Engineer: The target is Flowering-promoting factor 1-like protein 3, from Triticeae.

Target sequence: MSGSGSGSGVWVFKNGVMQLQPEQPAAGRKALLYVPTGERMTTLELLERRLGAHGWERYYENRDIVQLHRRDGGIDLISLPRDFTKFRSTHMYDVVLKNRDSFKVVDVPT

Starting binder: SERIIRYLYNRFLEIKNLARERGMTPEEVGEVMHLVVRLLPPGEFAPSQLPPEIQKELSTPEGVMRYFTRLYEEENQ

Co-folded model of the target and the binder:
Amino acid sequence: MSGSGSGSGVWVFKNGVMQLQPEQPAAGRKALLYVPTGERMTTLELLERRLGAHGWERYYENRDIVQLHRRDGGIDLISLPRDFTKFRSTHMYDVVLKNRDSFKVVDVPT
Amino acid sequence: SERIIRYLYNRFLEIKNLARERGMTPEEVGEVMHLVVRLLPPGEFAPSQLPPEIQKELSTPEGVMRYFTRLYEEENQ
């Protein structure tokens, strides 16, 4: 059992404090596309750059995660793993939910 | 506390529409909604102000889905 920040692999919501996010070893069949260019989001740097174009900036970071918030003061946060091999479909759908027209999740052929 | 539940409920409705559009599995829907619940700024919305039973229910994807599905059914009866 391993989380990216050590401790249990179970994420719990406790008193408004973020806990470690679960790792999902089976999420290899999805990709996040940036709609304006058709690019697949393959690295943290690329994804963060595209989110930056849509008003997201760093709010908090540590060795395991980067969290982004909107410059305009919205309450949403996006949490991204620094190790992008842990970027899973749930992160992708969260990005789409918070940026409805700019990203989409697609199936990738294996 | 009611304000944060309303915010989360509106996200739940959006996730339902996204699931229909993109064919998300029920497990993916629950996990995304659970992630949304966990990623709120503590200073702006303090989930710790929710009753302890609700906090416990919202601590898992399955509990989140049960809670907001029940709320949806109550509001659309």

Analyst: All structures and effects on binding here are a prediction model's presumably reasonable guesses, not measurements.

Engineer: The first candidate is L39F, in the binder's second helix, where leucine rests against the target's L77 and S79. What happens?

Analyst: Computed binding goes down from the starting design. The binder can no longer be placed reliably, so its new contacts are unknown. The rigid ring may be too bulky for this spot.

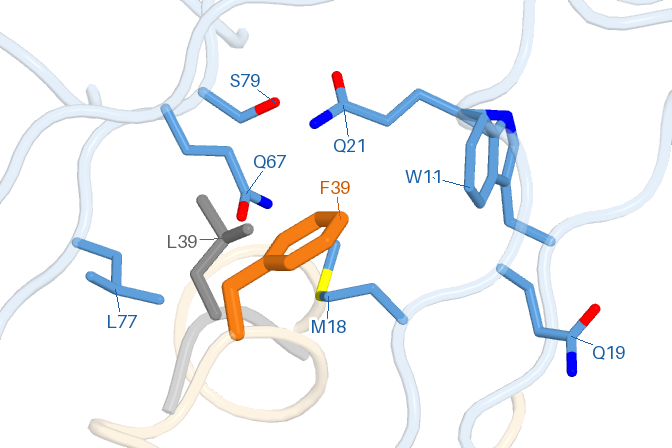
L39F near target residues including L77 and S79, with the old side chain gray, the new one orange and the target's residues blue. Throughout, dashed lines are the polar contacts of just the one model drawn; the text follows the consensus of the predictions, so the two can differ.

Engineer: What about E21G, in the first helix? That glutamate has no lasting contact with the target.

Analyst: Predicted binding stays about the same, so the starting design is kept. Glycine makes no steady contact either, which suggests there is little to lose here.

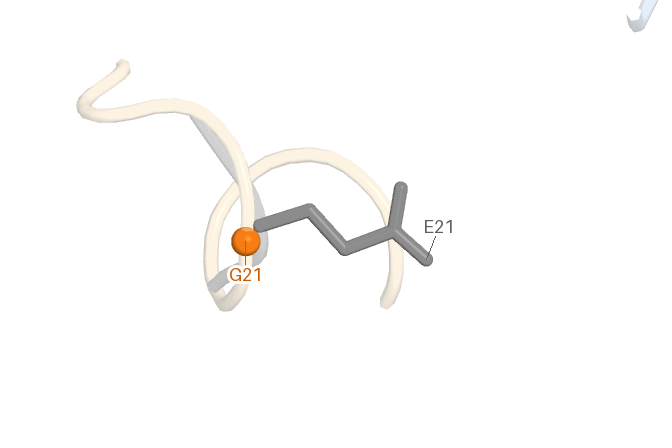
E21G, with no target residue close enough to be drawn.

Engineer: V36K replaces a second-helix valine that just grazes the target's D94, L97 and K98.

Analyst: That candidate is predicted to bind far worse, with no dependable placement. Lysine could in principle pair with target D94, but its long chain probably crowds the site and brings positive charge near target K98.

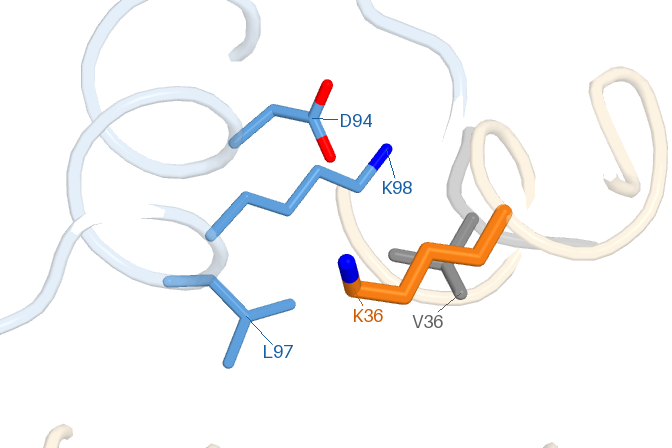
V36K beside target D94, L97 and K98.

Engineer: Binder M24, in the loop between the first two helices, lies against target Y93. How does M24K fare?

Analyst: Computed binding drops sharply, and the arrangement of the complex becomes uncertain. Methionine is a good nonpolar partner for an aromatic ring, and a charged tip is probably costly to tuck into the same space.

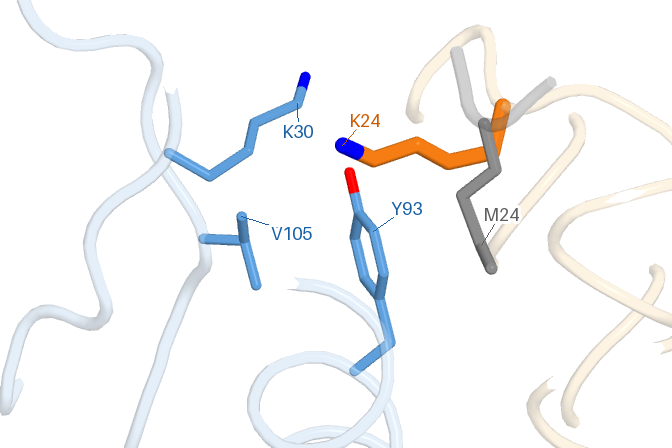
M24K with target K30, Y93 and V105.

Engineer: And E31Y, where the second-helix glutamate leans on target T90?

Analyst: It is predicted to weaken binding. No trustworthy contacts emerge to explain why, though the ring may fit poorly where a flexible, polar side chain sits.

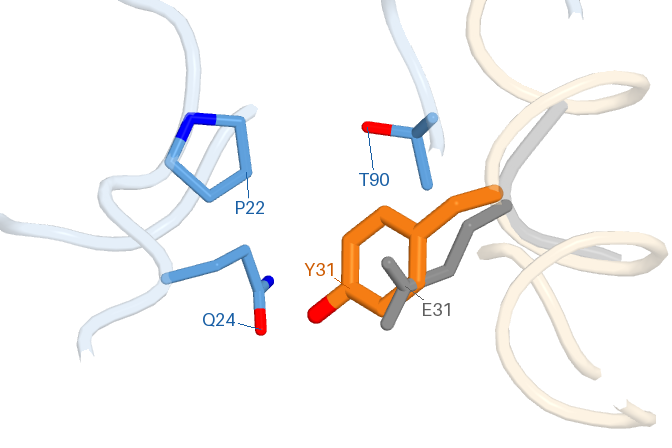
E31Y with target P22, Q24 and T90.

Engineer: V37F changes a second-helix valine that has no consistent target contact. Does that matter?

Analyst: The candidate is predicted to bind worse, and its position on the target is unclear. Lost contacts don't explain this; perhaps the larger side chain disturbs the binder's own packing.

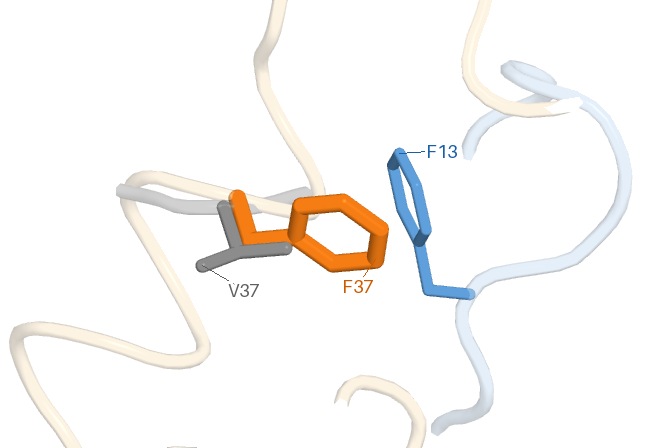
V37F near target F13.

Engineer: Back at the loop methionine that touches target Y93, what does M24I do?

Analyst: Computed binding falls, with no settled placement. Taken with M24K, this suggests that being nonpolar is not enough, and that methionine's reach and flexibility matter too.

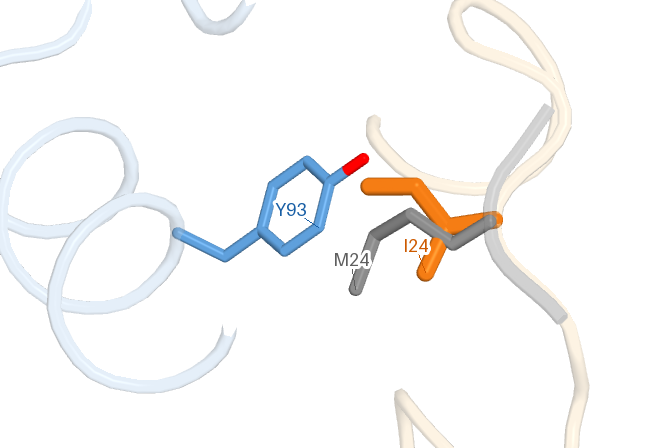
M24I beside target Y93.

Engineer: Binder V32, in the second helix, nestles against target T90 and Y93. What about V32M?

Analyst: This change is predicted to weaken binding, and it leaves the docking uncertain. The space seems to suit a compact side chain better than a long one.

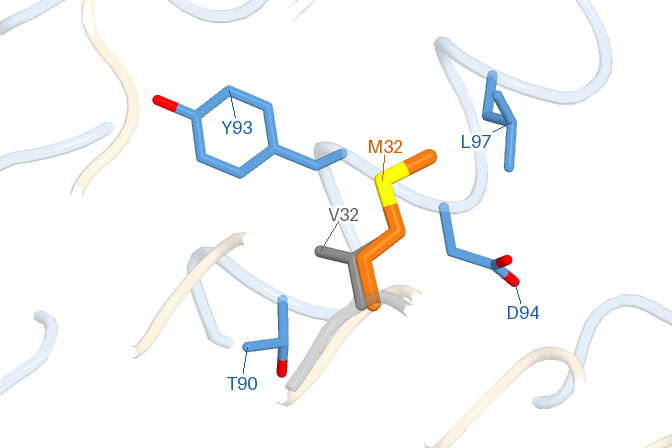
V32M with target T90, Y93, D94 and L97.

Engineer: V36D puts an acid in place of the valine that brushes target D94, L97 and K98.

Analyst: Computed binding goes down, again without a reliable placement. Aspartate may be repelled by target D94. Since both charges do worse than valine, the position probably prefers something small and nonpolar.

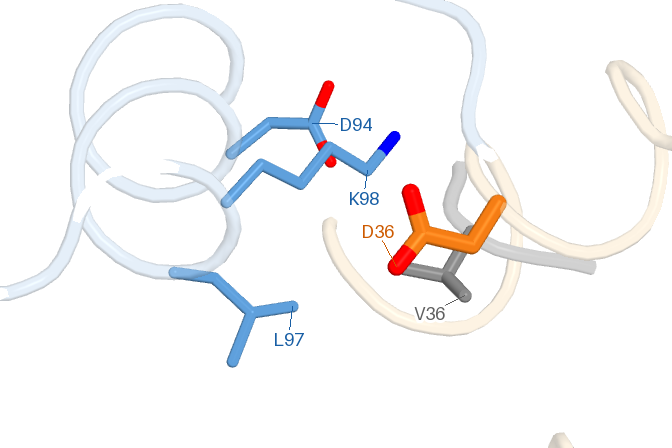
V36D beside target D94, L97 and K98.

Engineer: L40A shortens a loop leucine in light contact with target L77. What follows?

Analyst: It is predicted to bind worse, so the starting design remains the best design so far. The new contacts are uncertain, but leucine may brace the binder's loop as well as touching the target.

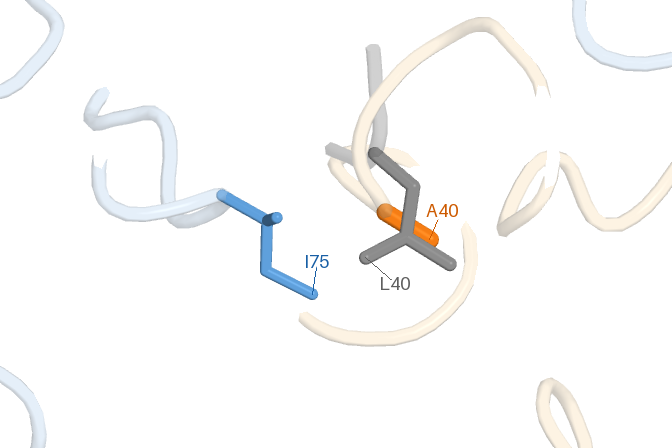
L40A near target I75.

Engineer: L39E puts an acid in place of the second-helix leucine resting on target L77 and S79.

Analyst: Computed binding goes up greatly, making this the best design so far. Glutamate lies along target L77, I78 and S79, hydrogen-bonds to the S79 backbone and forms a salt bridge with K98. The binder shifts, and its L35 gains contact with target T90 and H91. The likely advantage is that glutamate keeps the packing while reaching polar partners that leucine and phenylalanine cannot use, outweighing the like charge of nearby target D94.

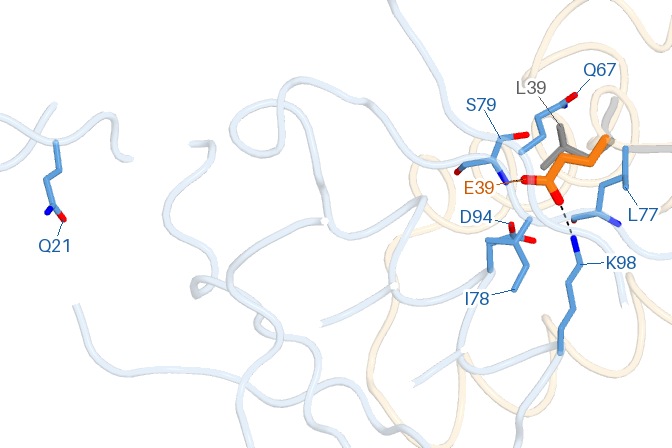
L39E with target L77, I78, S79, D94 and K98.

Engineer: With L39E carried forward, what does R11E do? That first-helix arginine forms a salt bridge with target D76 and rests on L97.

Analyst: The reversal is predicted to weaken binding, so arginine stays. Glutamate only skims target L97, and the salt bridge is gone. Binder E31 gains a hydrogen bond to target T90, apparently too little to compensate.

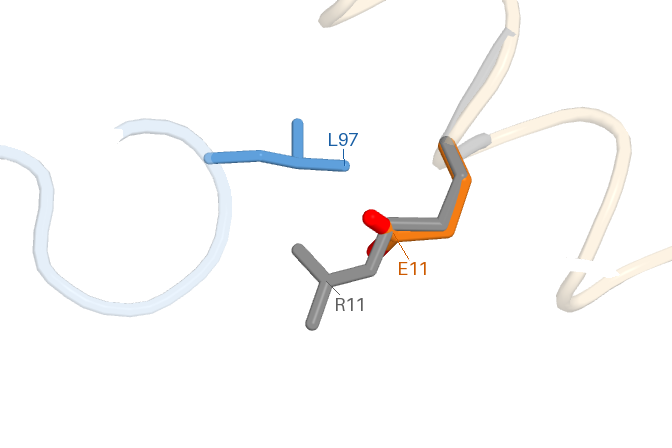
R11E near target L97.

Engineer: Binder R22, also in the first helix, lightly touches target K30, Y93, K104 and V105. How about R22Q?

Analyst: This candidate is predicted to bind better and becomes the best design so far. Glutamine settles against target Y93. Removing a positive charge near the two target lysines may also ease repulsion.

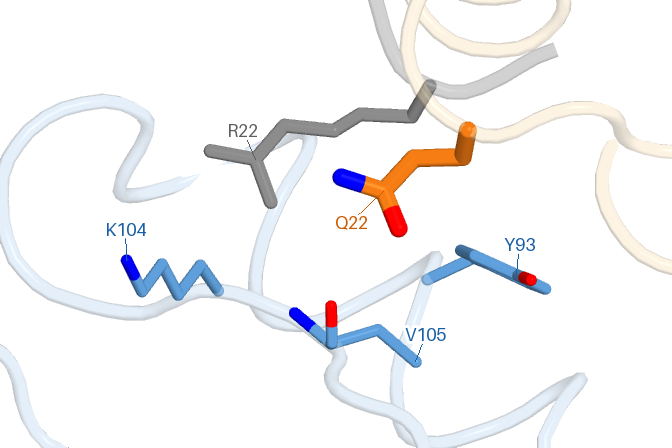
R22Q with target Y93, K104 and V105.

Engineer: On top of L39E and R22Q, V32K replaces the valine seated against target T90 and Y93.

Analyst: Computed binding falls steeply, and no clear placement remains. As with methionine, length is probably a problem, now with the added cost of burying a charge.

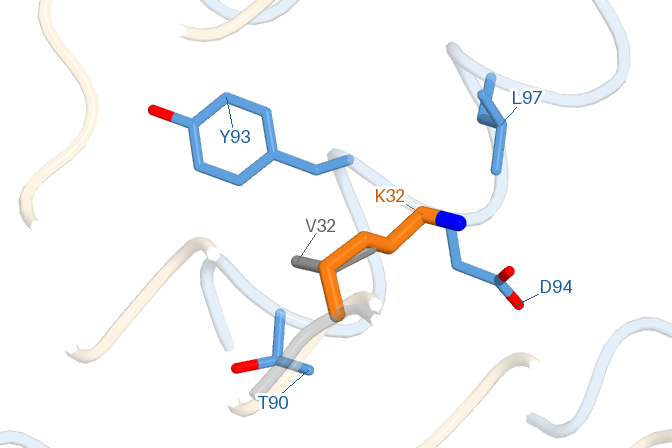
V32K with target T90, Y93, D94 and L97.

Engineer: What about E39V? The glutamate lies along target L77 to S79, hydrogen-bonds to the S79 backbone and side chain, and pairs with K98 close to D94.

Analyst: It is predicted to bind worse than the best design so far. Valine still touches target L77 and S79, and binder P42 gains contact with target Y59, but the hydrogen bonds and salt bridge disappear. That supports polar bonding as the source of glutamate's advantage.

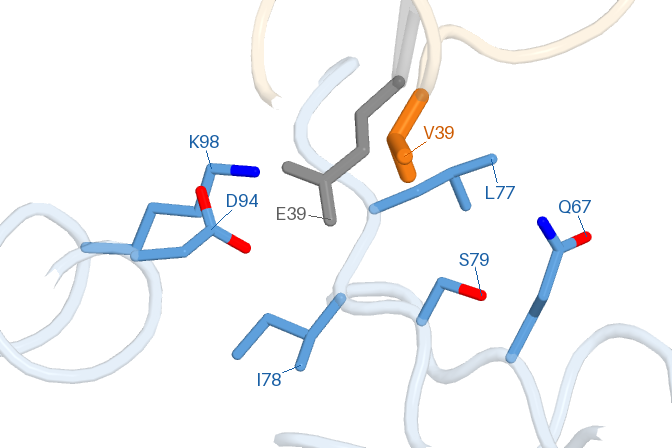
E39V with target L77, I78, S79, D94 and K98.

Engineer: I15L alters a first-helix isoleucine that sits against target L97. What is the effect?

Analyst: The change is predicted to strengthen binding, and it is kept. Leucine only brushes target L97, so the contacts don't explain the gain. Its greater preference for helices may contribute.

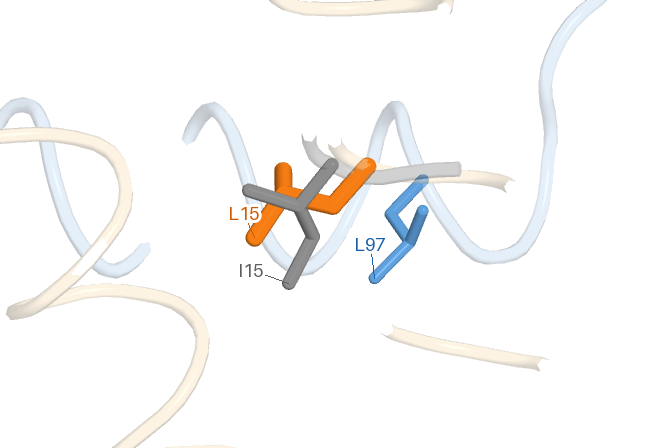
I15L beside target L97.

Engineer: Which design comes out best overall?

Analyst: The one carrying I15L, R22Q and L39E. It is predicted to bind far better than the start, with a confidently modelled interface.

Its sequence: SERIIRYLYNRFLELKNLAREQGMTPEEVGEVMHLVVRELPPGEFAPSQLPPEIQKELSTPEGVMRYFTRLYEEENQ

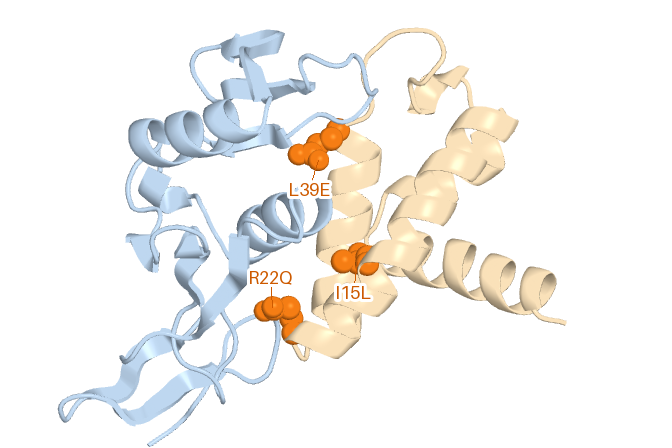
The whole final complex, with the target pale blue, the binder pale orange and the side chains changed by I15L, R22Q and L39E as orange spheres.

Engineer: So what does this target want from a binder?

Analyst: The predictions favor glutamate at binder position 39, where it can bond to the target's strand at S79 and pair with K98. They also favor arginine at 11, which joins binder Y7 in engaging target D76.

Along the target's helix, they favor mostly nonpolar side chains of the right shape: compact V32 against target T90 and Y93, flexible M24 and neutral, polar Q22 against Y93, and leucine at 15 near L97. Binder L18 and L35 also cover that helix, while Y7, P41 and F45 surround target I75, though no candidate varies these. Binder E21 pairs with target R100 in the final model, despite seeming dispensable at the start.

The changes to avoid, by these predictions, are above all lysine at binder positions 24, 32 or 36, then acids at 11 or 36, aromatic rings at 31, 37 or 39, isoleucine at 24, methionine at 32 and valine at 39. Binder V36, V37 and L40 look worth keeping, even though they make little or no contact with the target.